# Designing a minibinder for a Prevotellaceae nucleotidyltransferase

The target is a polymerase beta nucleotidyltransferase domain-containing protein from Prevotellaceae.

Target sequence: MAEFGIEDEYMEELLDILRQLPEIEQAVVYGSRARGDYHRTSDIDLLLYGEKLTDEVVSTLRTKLYYSRIPYLFDLNIFDNLTNPTFINNVKRDGKVLYSR

Starting binder: MRRRLSAAELREEIEMHLEFITEYLRRLRRVLEEGEENGFTAKARAEAQYISRQIEIHVRMFLSAVRRLRRAERRERRGRGRQ

A model of the two together, with the target as the first chain:
């Protein structure tokens, strides 16, 4: 069974990309794919953690995903940039770790 | 090693990719409409490019599934004709 509805081939590619960016210490799936109520076309929502993580690192991640073969859209957020308490509480309730360095 | 799919399974694969293409075209249209109203920022252009790339990926997968479907249907007609 595919984890978060992401086929193993694409999960392997995603993890390889994340490992190339050491400033990303952890990636957490949230939203419908974490809850399990996603449609096959739902975005992959990732919340990114890291003390040295910057917008430039996320821009690099976006470029690597663009040139990858992963057939999904990603929604990328940096945890330290979050200000909406409802959103933060939802991630704490539903989020599931996809990647840890 | 790829598993060979039946004609029925390939029809489902085709429908799946059409679903992605339909949804991503809708999102692309929304991004382009917002750009015409509010200006095409670098962010909006990058978003449009990324969505377009995803549409291209699903179109390629759809075309591959169509070719494989034609072969599967031919095999299944030959199997019926031998009974």
């Amino acid at each position: 069974m595919a984890e978060f509805g992401i086929e193993d081939e694409y999960m392997e590619e995603l993890l390889d990309i994340l490992r190339q960016l050491p400033e990303i210490e952890q990636a957490v799936v949230y939203g419908s794919r974490a809850r399990g109520d996603y449609h096959r076309t739902s975005d992959i929502d990732l919340l990114l953690y890291g003390e040295k993580l910057t917008d430039e690192v996320v821009s690099t991640l976006r470029t690597k995903l663009y040139y990858s073969r992963i057939p999904y859209l990603f929604d990328l957020n940096i945890f330290d940039n979050l200000t909406n308490p409802t959103f933060i509480n939802n991630v704490k309730r539903d989020g599931k770790v996809l990647y840890s360095r | 090693m790829r598993r060979r799919l039946s004609a029925a399974e390939l029809r489902e694969e085709i429908e799946m990719h059409l679903e992605f293409i339909t949804e991503y075209l809708r999102r692309l249209r929304r991004v382009l409409e917002e750009g015409e109203e509010n200006g095409f920022t670098a962010k909006a252009r990058a978003e449009a490019q990324y969505i377009s790339r995803q549409i291209e990926i699903h179109v390629r997968m759809f075309l591959s599934a169509v070719r494989r479907l034609r072969r599967a249907e031919r095999r299944e007609r030959r199997g019926r004709g031998r009974q």

All structures and binding changes here are computed predictions, not measurements.

## Variant 1

Binder M16 and F20 lie against target R40, F20 also meeting T41 and Y72. Binder Q54 and H58 hydrogen-bond to the target's I70–Y72 backbone. With M16L, F20L, Q54L and H58N, does the binder hold on as well as before?

Yes, and even better, by prediction; this becomes the template. L54 trades hydrogen bonds for packing against target P71, Y72 and L73, while N58 keeps the bond to P71. Leucines may suit this greasy patch, though no mutation is isolated.

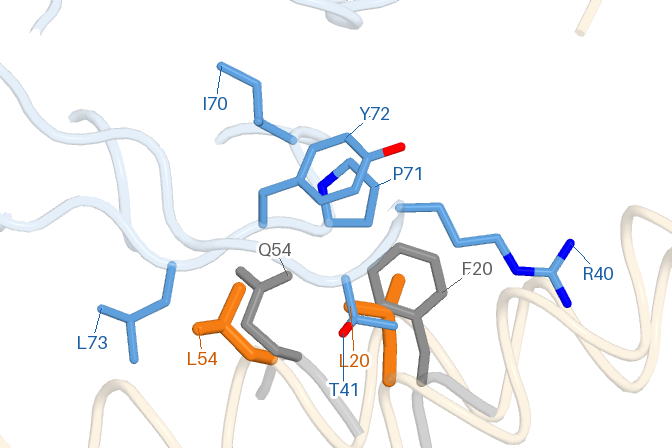
Q54L and F20L near target T41 and P71–L73, with old side chains gray, new ones orange and target residues blue. Each close-up shows one of several predicted models, with close polar atoms joined by dashes; the text follows the consensus of the predictions, so the two can differ.

## Variant 2

Binder L20 rests on target T41 and Y72, while binder M1 and Q49 only graze the target. Would M1Y, L20T and Q49T leave binding unaffected?

No, predicted binding drops sharply, and no reliable pose emerges. Small, polar threonine probably cannot replace leucine's packing.

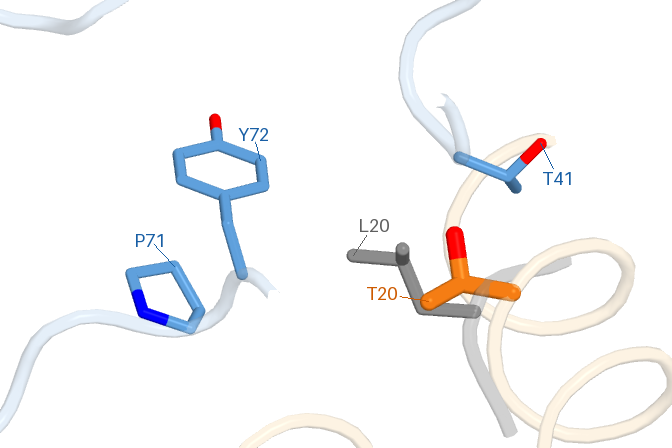
L20T beside target T41, P71 and Y72.

## Variant 3

Binder Y24, Y50 and L54 all touch target L73, and Y24 also bonds to the target backbone. What is the verdict on Y24F, Y50L and L54K?

Beneficial in the model, making this the template. F24 packs against target Y72 and L73, and L50 against Y66 and L73. K54 hydrogen-bonds to the backbone of target L65 and I70; its amine plausibly suits the carbonyls at this helix's end.

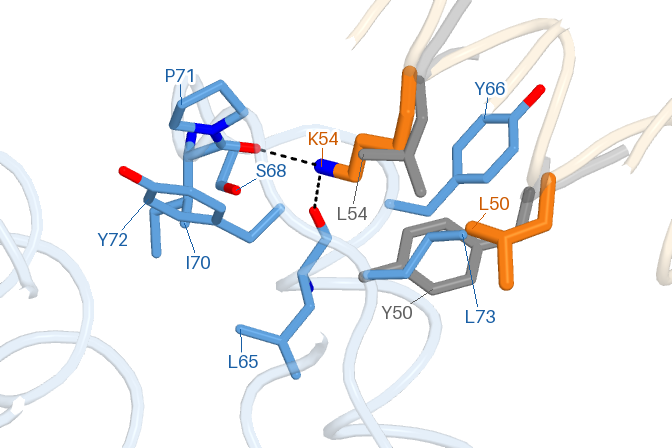
L54K and Y50L near target L65, Y66, I70 and L73.

## Variant 4

Binder R2 forms a salt bridge with target E9, F24 covers target Y72 and L73, and N58 bonds to target P71. How do R2F, F24S and N58H fare?

Unfavorably: predicted binding is much weaker, with no dependable pose. Losing the F24 ring is a likely cause, since serine offers little nonpolar surface.

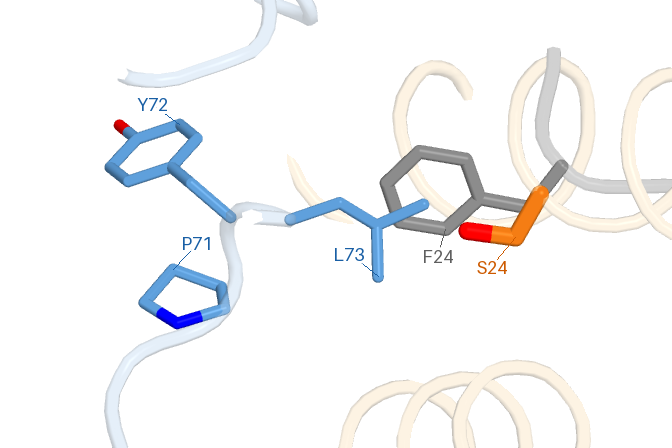
F24S beside target P71, Y72 and L73.

## Variant 5

Binder R2 pairs with target E9, while L20 and F24 together cover target T41 and P71–L73. If I can only afford improvements, do R2Y, L20M and F24M qualify?

They don't; predicted binding falls steeply. The salt bridge disappears, M20 misses target P71, and M24 misses Y72. Shape seems to matter here as well as hydrophobicity.

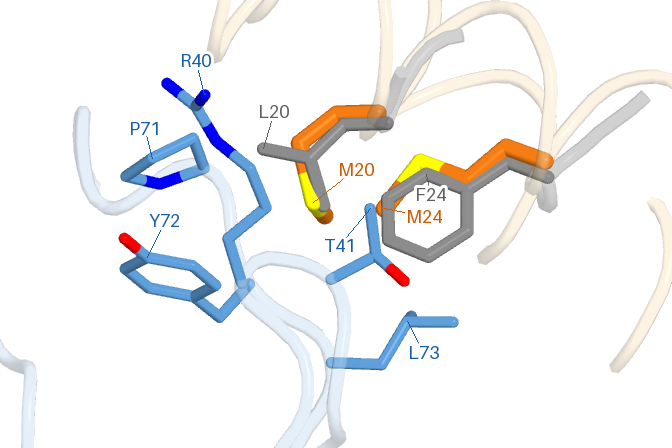
L20M and F24M near target T41 and P71–L73.

## Variant 6

Binder R27 forms a salt bridge with target D43, and K54 and N58 bond to the target backbone. How does binding shift, if at all, with R27H, K54V and N58V?

It shifts far downward in the prediction, leaving the pose uncertain. Valine side chains cannot hydrogen-bond, and histidine is short and mostly uncharged, so several polar anchors probably fail together.

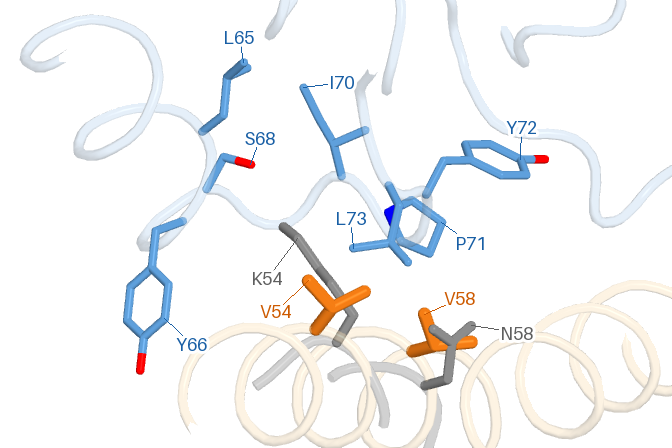
K54V and N58V laid onto the template's pose, near target L65, I70 and P71.

## Variant 7

Binder R2 meets target E9, L16 target R40, L20 target T41, P71 and Y72, and K54 the target backbone. Does the grip survive R2Y, L16R, L20E and K54I?

No, it is predicted to be far weaker, without a trustworthy pose. R16 may repel target R40, and E20 would put charge into a largely nonpolar contact.

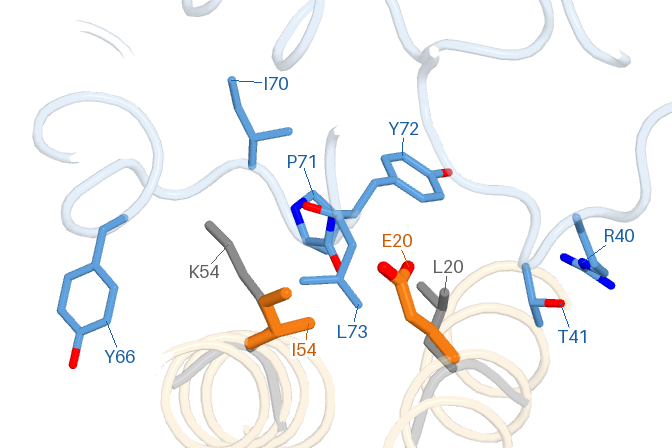
K54I and L20E laid onto the template's pose, near target T41 and I70–L73.

## Variant 8

Binder R2 and E19 pair with target E9 and R40, while L20 and E23 lean on target T41. Is it true that R2Q, E19D, L20V and E23L make no difference?

No, computed binding drops heavily, and the binder finds no convincing placement. The shorter D19 and V20 may fall short of their partners.

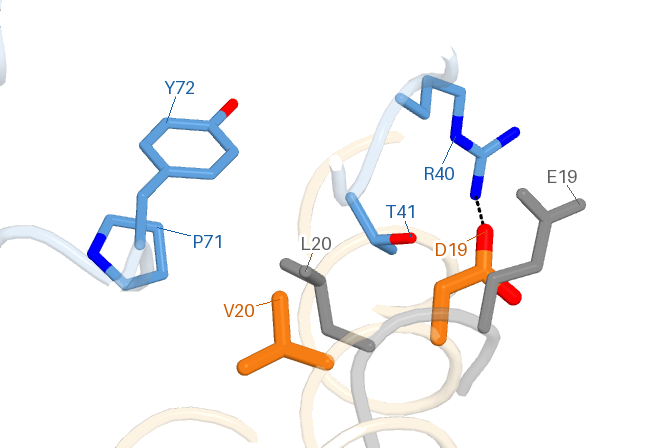
L20V and E19D near target R40, T41, P71 and Y72.

## Variant 9

Binder loop residues L5 and F40 make no lasting target contact, and I57 on the second helix skims target S68, R69 and P71. What about L5K, F40W and I57V?

The prediction is beneficial, and this becomes the template. V57 settles against target R69 and P71, while K5 and W40 stay clear of the target. Valine may fit more snugly, but the contacts cannot assign credit. Binder R2 loses its salt bridge, suggesting it is dispensable.

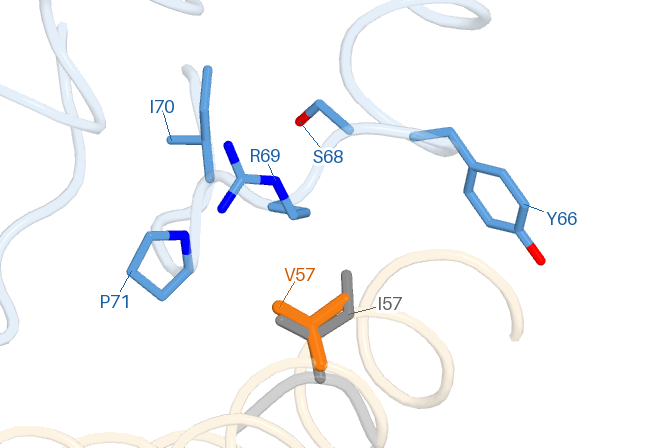
I57V beside target S68, R69 and P71.

## Variant 10

Binder E23 touches target T41, Q49 hydrogen-bonds to target Y66, and R74 has no steady partner. What's the binding verdict on E23H, Q49R and R74E?

Indifferent: no real predicted change, so the template stays. H23 still meets target T41, R49 only brushes Y66, and binder E12 lets go of target R40. The lost bonds appear nonessential.

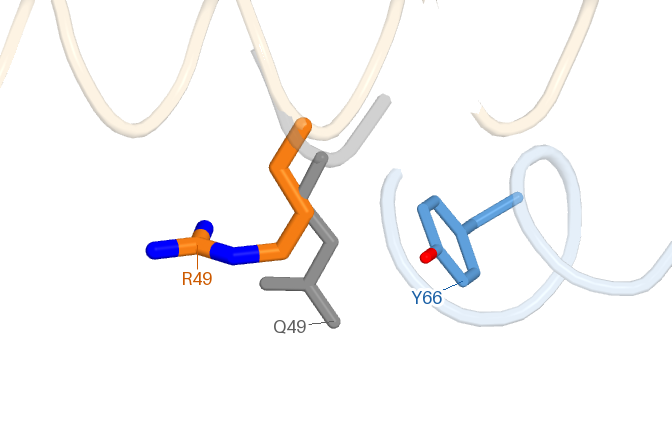
Q49R beside target Y66.

## Variant 11

Binder L20 covers target T41, P71 and Y72, R27 pairs with target D43, and L50 lies on target Y66 and L73. Do L20M, R27V and L50I qualify as an improvement?

They don't; modelled binding goes down. M20 again misses target P71, V27 loses the salt bridge, and I50 loses L73, although binder I51 picks it up. Any of these losses could contribute.

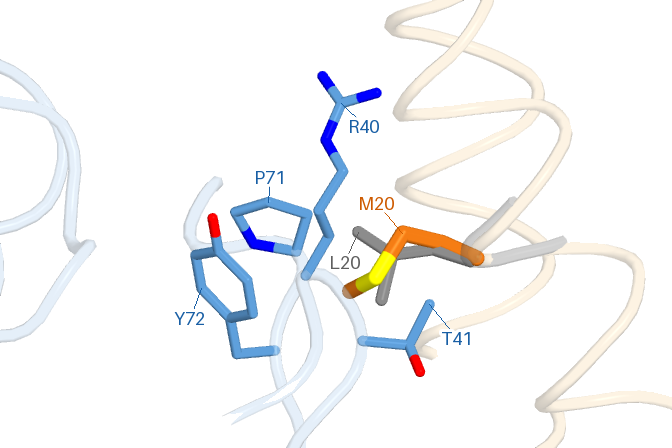
L20M near target T41, P71 and Y72.

## Variant 12

On the binder's first helix, H17 touches target P71, L20 and E23 touch target T41, and F24 touches target Y72 and L73. Which way does binding move with H17W, L20Y, E23S and F24L?

Steeply downward, the model predicts. Y20 reaches target R40 but leaves P71, L24 leaves Y72, and binder E12 detaches from R40. Moving bulk from position 24 to 20 may spoil the fit.

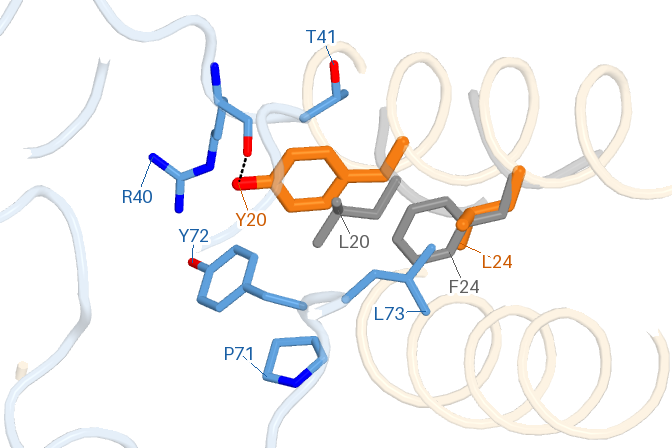
L20Y and F24L near target R40, T41 and P71–L73.

## Variant 13

Binder Q49 and L50 contact target Y66, K54 bonds to the target backbone, and M61 rests on target R69. With Q49K, L50M, K54L and M61I, does the binder hold on as well?

Yes, about as well by prediction, and the template is kept. L54 packs against target P71–L73 and I61 against P71, perhaps offsetting the lost hydrogen bonds.

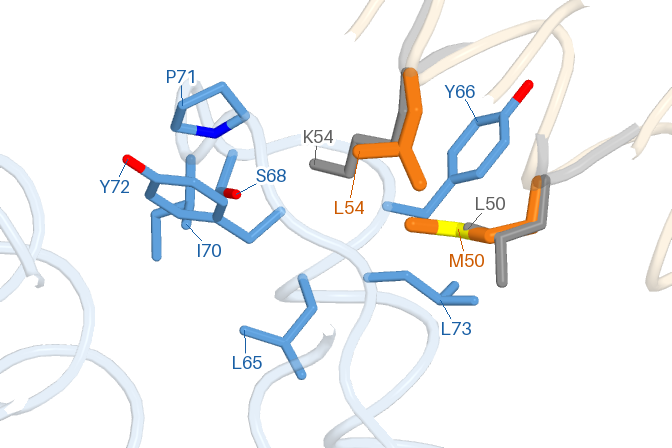
K54L and L50M near target Y66 and P71–L73.

## Variant 14

Binder L16 and E19 flank target R40, E19 with a salt bridge, and L50 meets target Y66 and L73. Would L16V, E19A and L50S leave binding unaffected?

Yes, essentially, in the model, so the template stands. A19 still touches target R40 without the salt bridge, while V16 and S50 make only glancing contact. These positions seem forgiving.

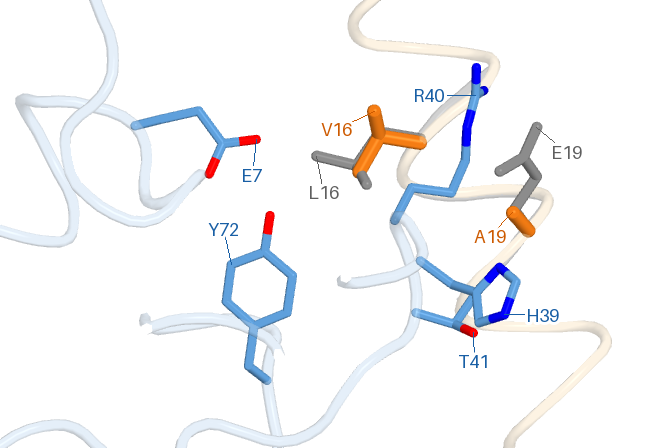
E19A and L16V near target R40 and Y72.

## Variant 15

Binder E12 pairs with target R40, E23 touches target T41, and K54 bonds to the backbone of target L65 and I70. What is the verdict on E12R, E23Q and K54F?

Strongly detrimental, as computed. Q23 gains a hydrogen bond to target T41, but R12 puts like charge beside R40. F54 spreads over target Y66 and P71–L73, possibly crowding its neighbors, since binder F24 loses Y72 and Q49 loses Y66.

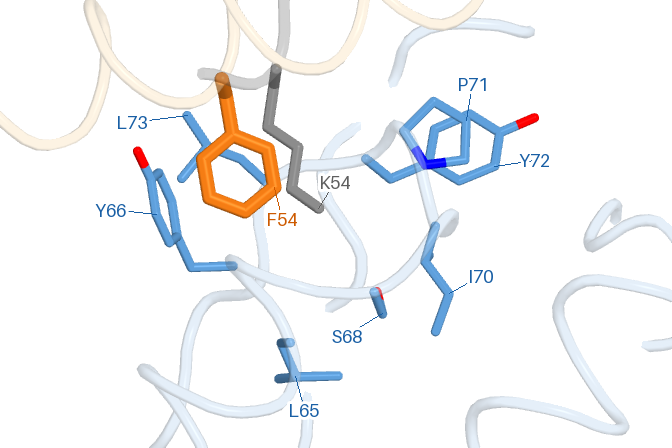
K54F near target Y66 and P71–L73.

## Variant 16

Binder E12, L16 and E19 surround target R40, and R27 pairs with target D43. How do E12S, L16V, E19I and R27A turn out?

Unfavorably, with much weaker predicted binding. S12 hydrogen-bonds to target R40 and I19 moves to T41, but the salt bridges to R40 and D43 are gone. Removing them together probably costs more than losing one.

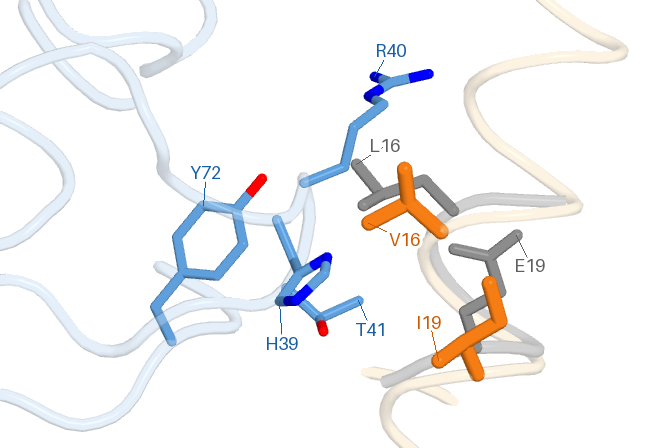
L16V and E19I near target R40 and T41.

## Variant 17

Binder M1 has no steady contact, E23 touches target T41, and M61 rests on target R69. Do M1H, E23N and M61Q earn a place as improvements?

They don't; predicted binding is flat. Q61 hydrogen-bonds to target Y10 and R69, while binder V57 loses target P71. The new bonds may merely replace bonds to water.

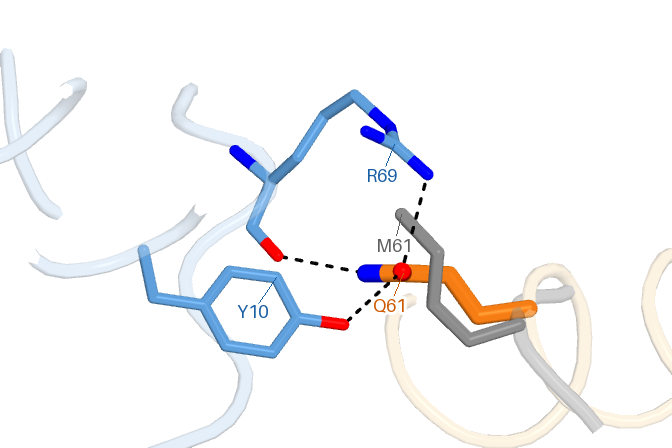
M61Q beside target Y10 and R69.

## What does this target want from a binder?

The best design is variant 9, which also carries the changes from variants 1 and 3 and is predicted to bind far better than the start.

Final binder: MRRRKSAAELREEIELHLELITEFLRRLRRVLEEGEENGWTAKARAEAQLISRKIEVNVRMFLSAVRRLRRAERRERRGRGRQ

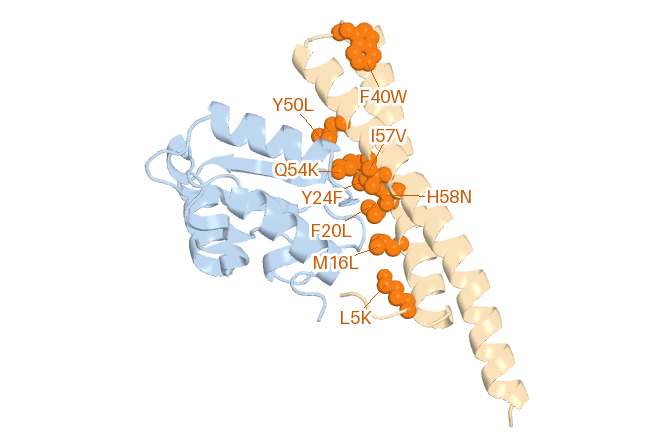
The final complex, with the target pale blue, the binder pale orange and side chains that differ from the start as orange spheres.

Because mutations came in groups, each preference is an inference. The predictions favor a shaped hydrophobic center over target P71–L73, with leucine at binder position 20 and phenylalanine at 24. Every variant replacing either fares worse.

Around that center, they favor binder R27 opposite target D43, N58 bonding to the backbone of target P71, and a compact V57 against target R69 and P71. Binder position 54 accepts lysine for backbone bonds or leucine for packing, whereas variants with valine, isoleucine or phenylalanine there do badly.

Near target R40, the predictions favor keeping an acid at binder position 12 or 19 and avoiding arginine at 12 or 16. Binder positions 23, 49, 50 and 61 tolerate some variety, and extra hydrogen bonds at the rim bring no evident predicted gain.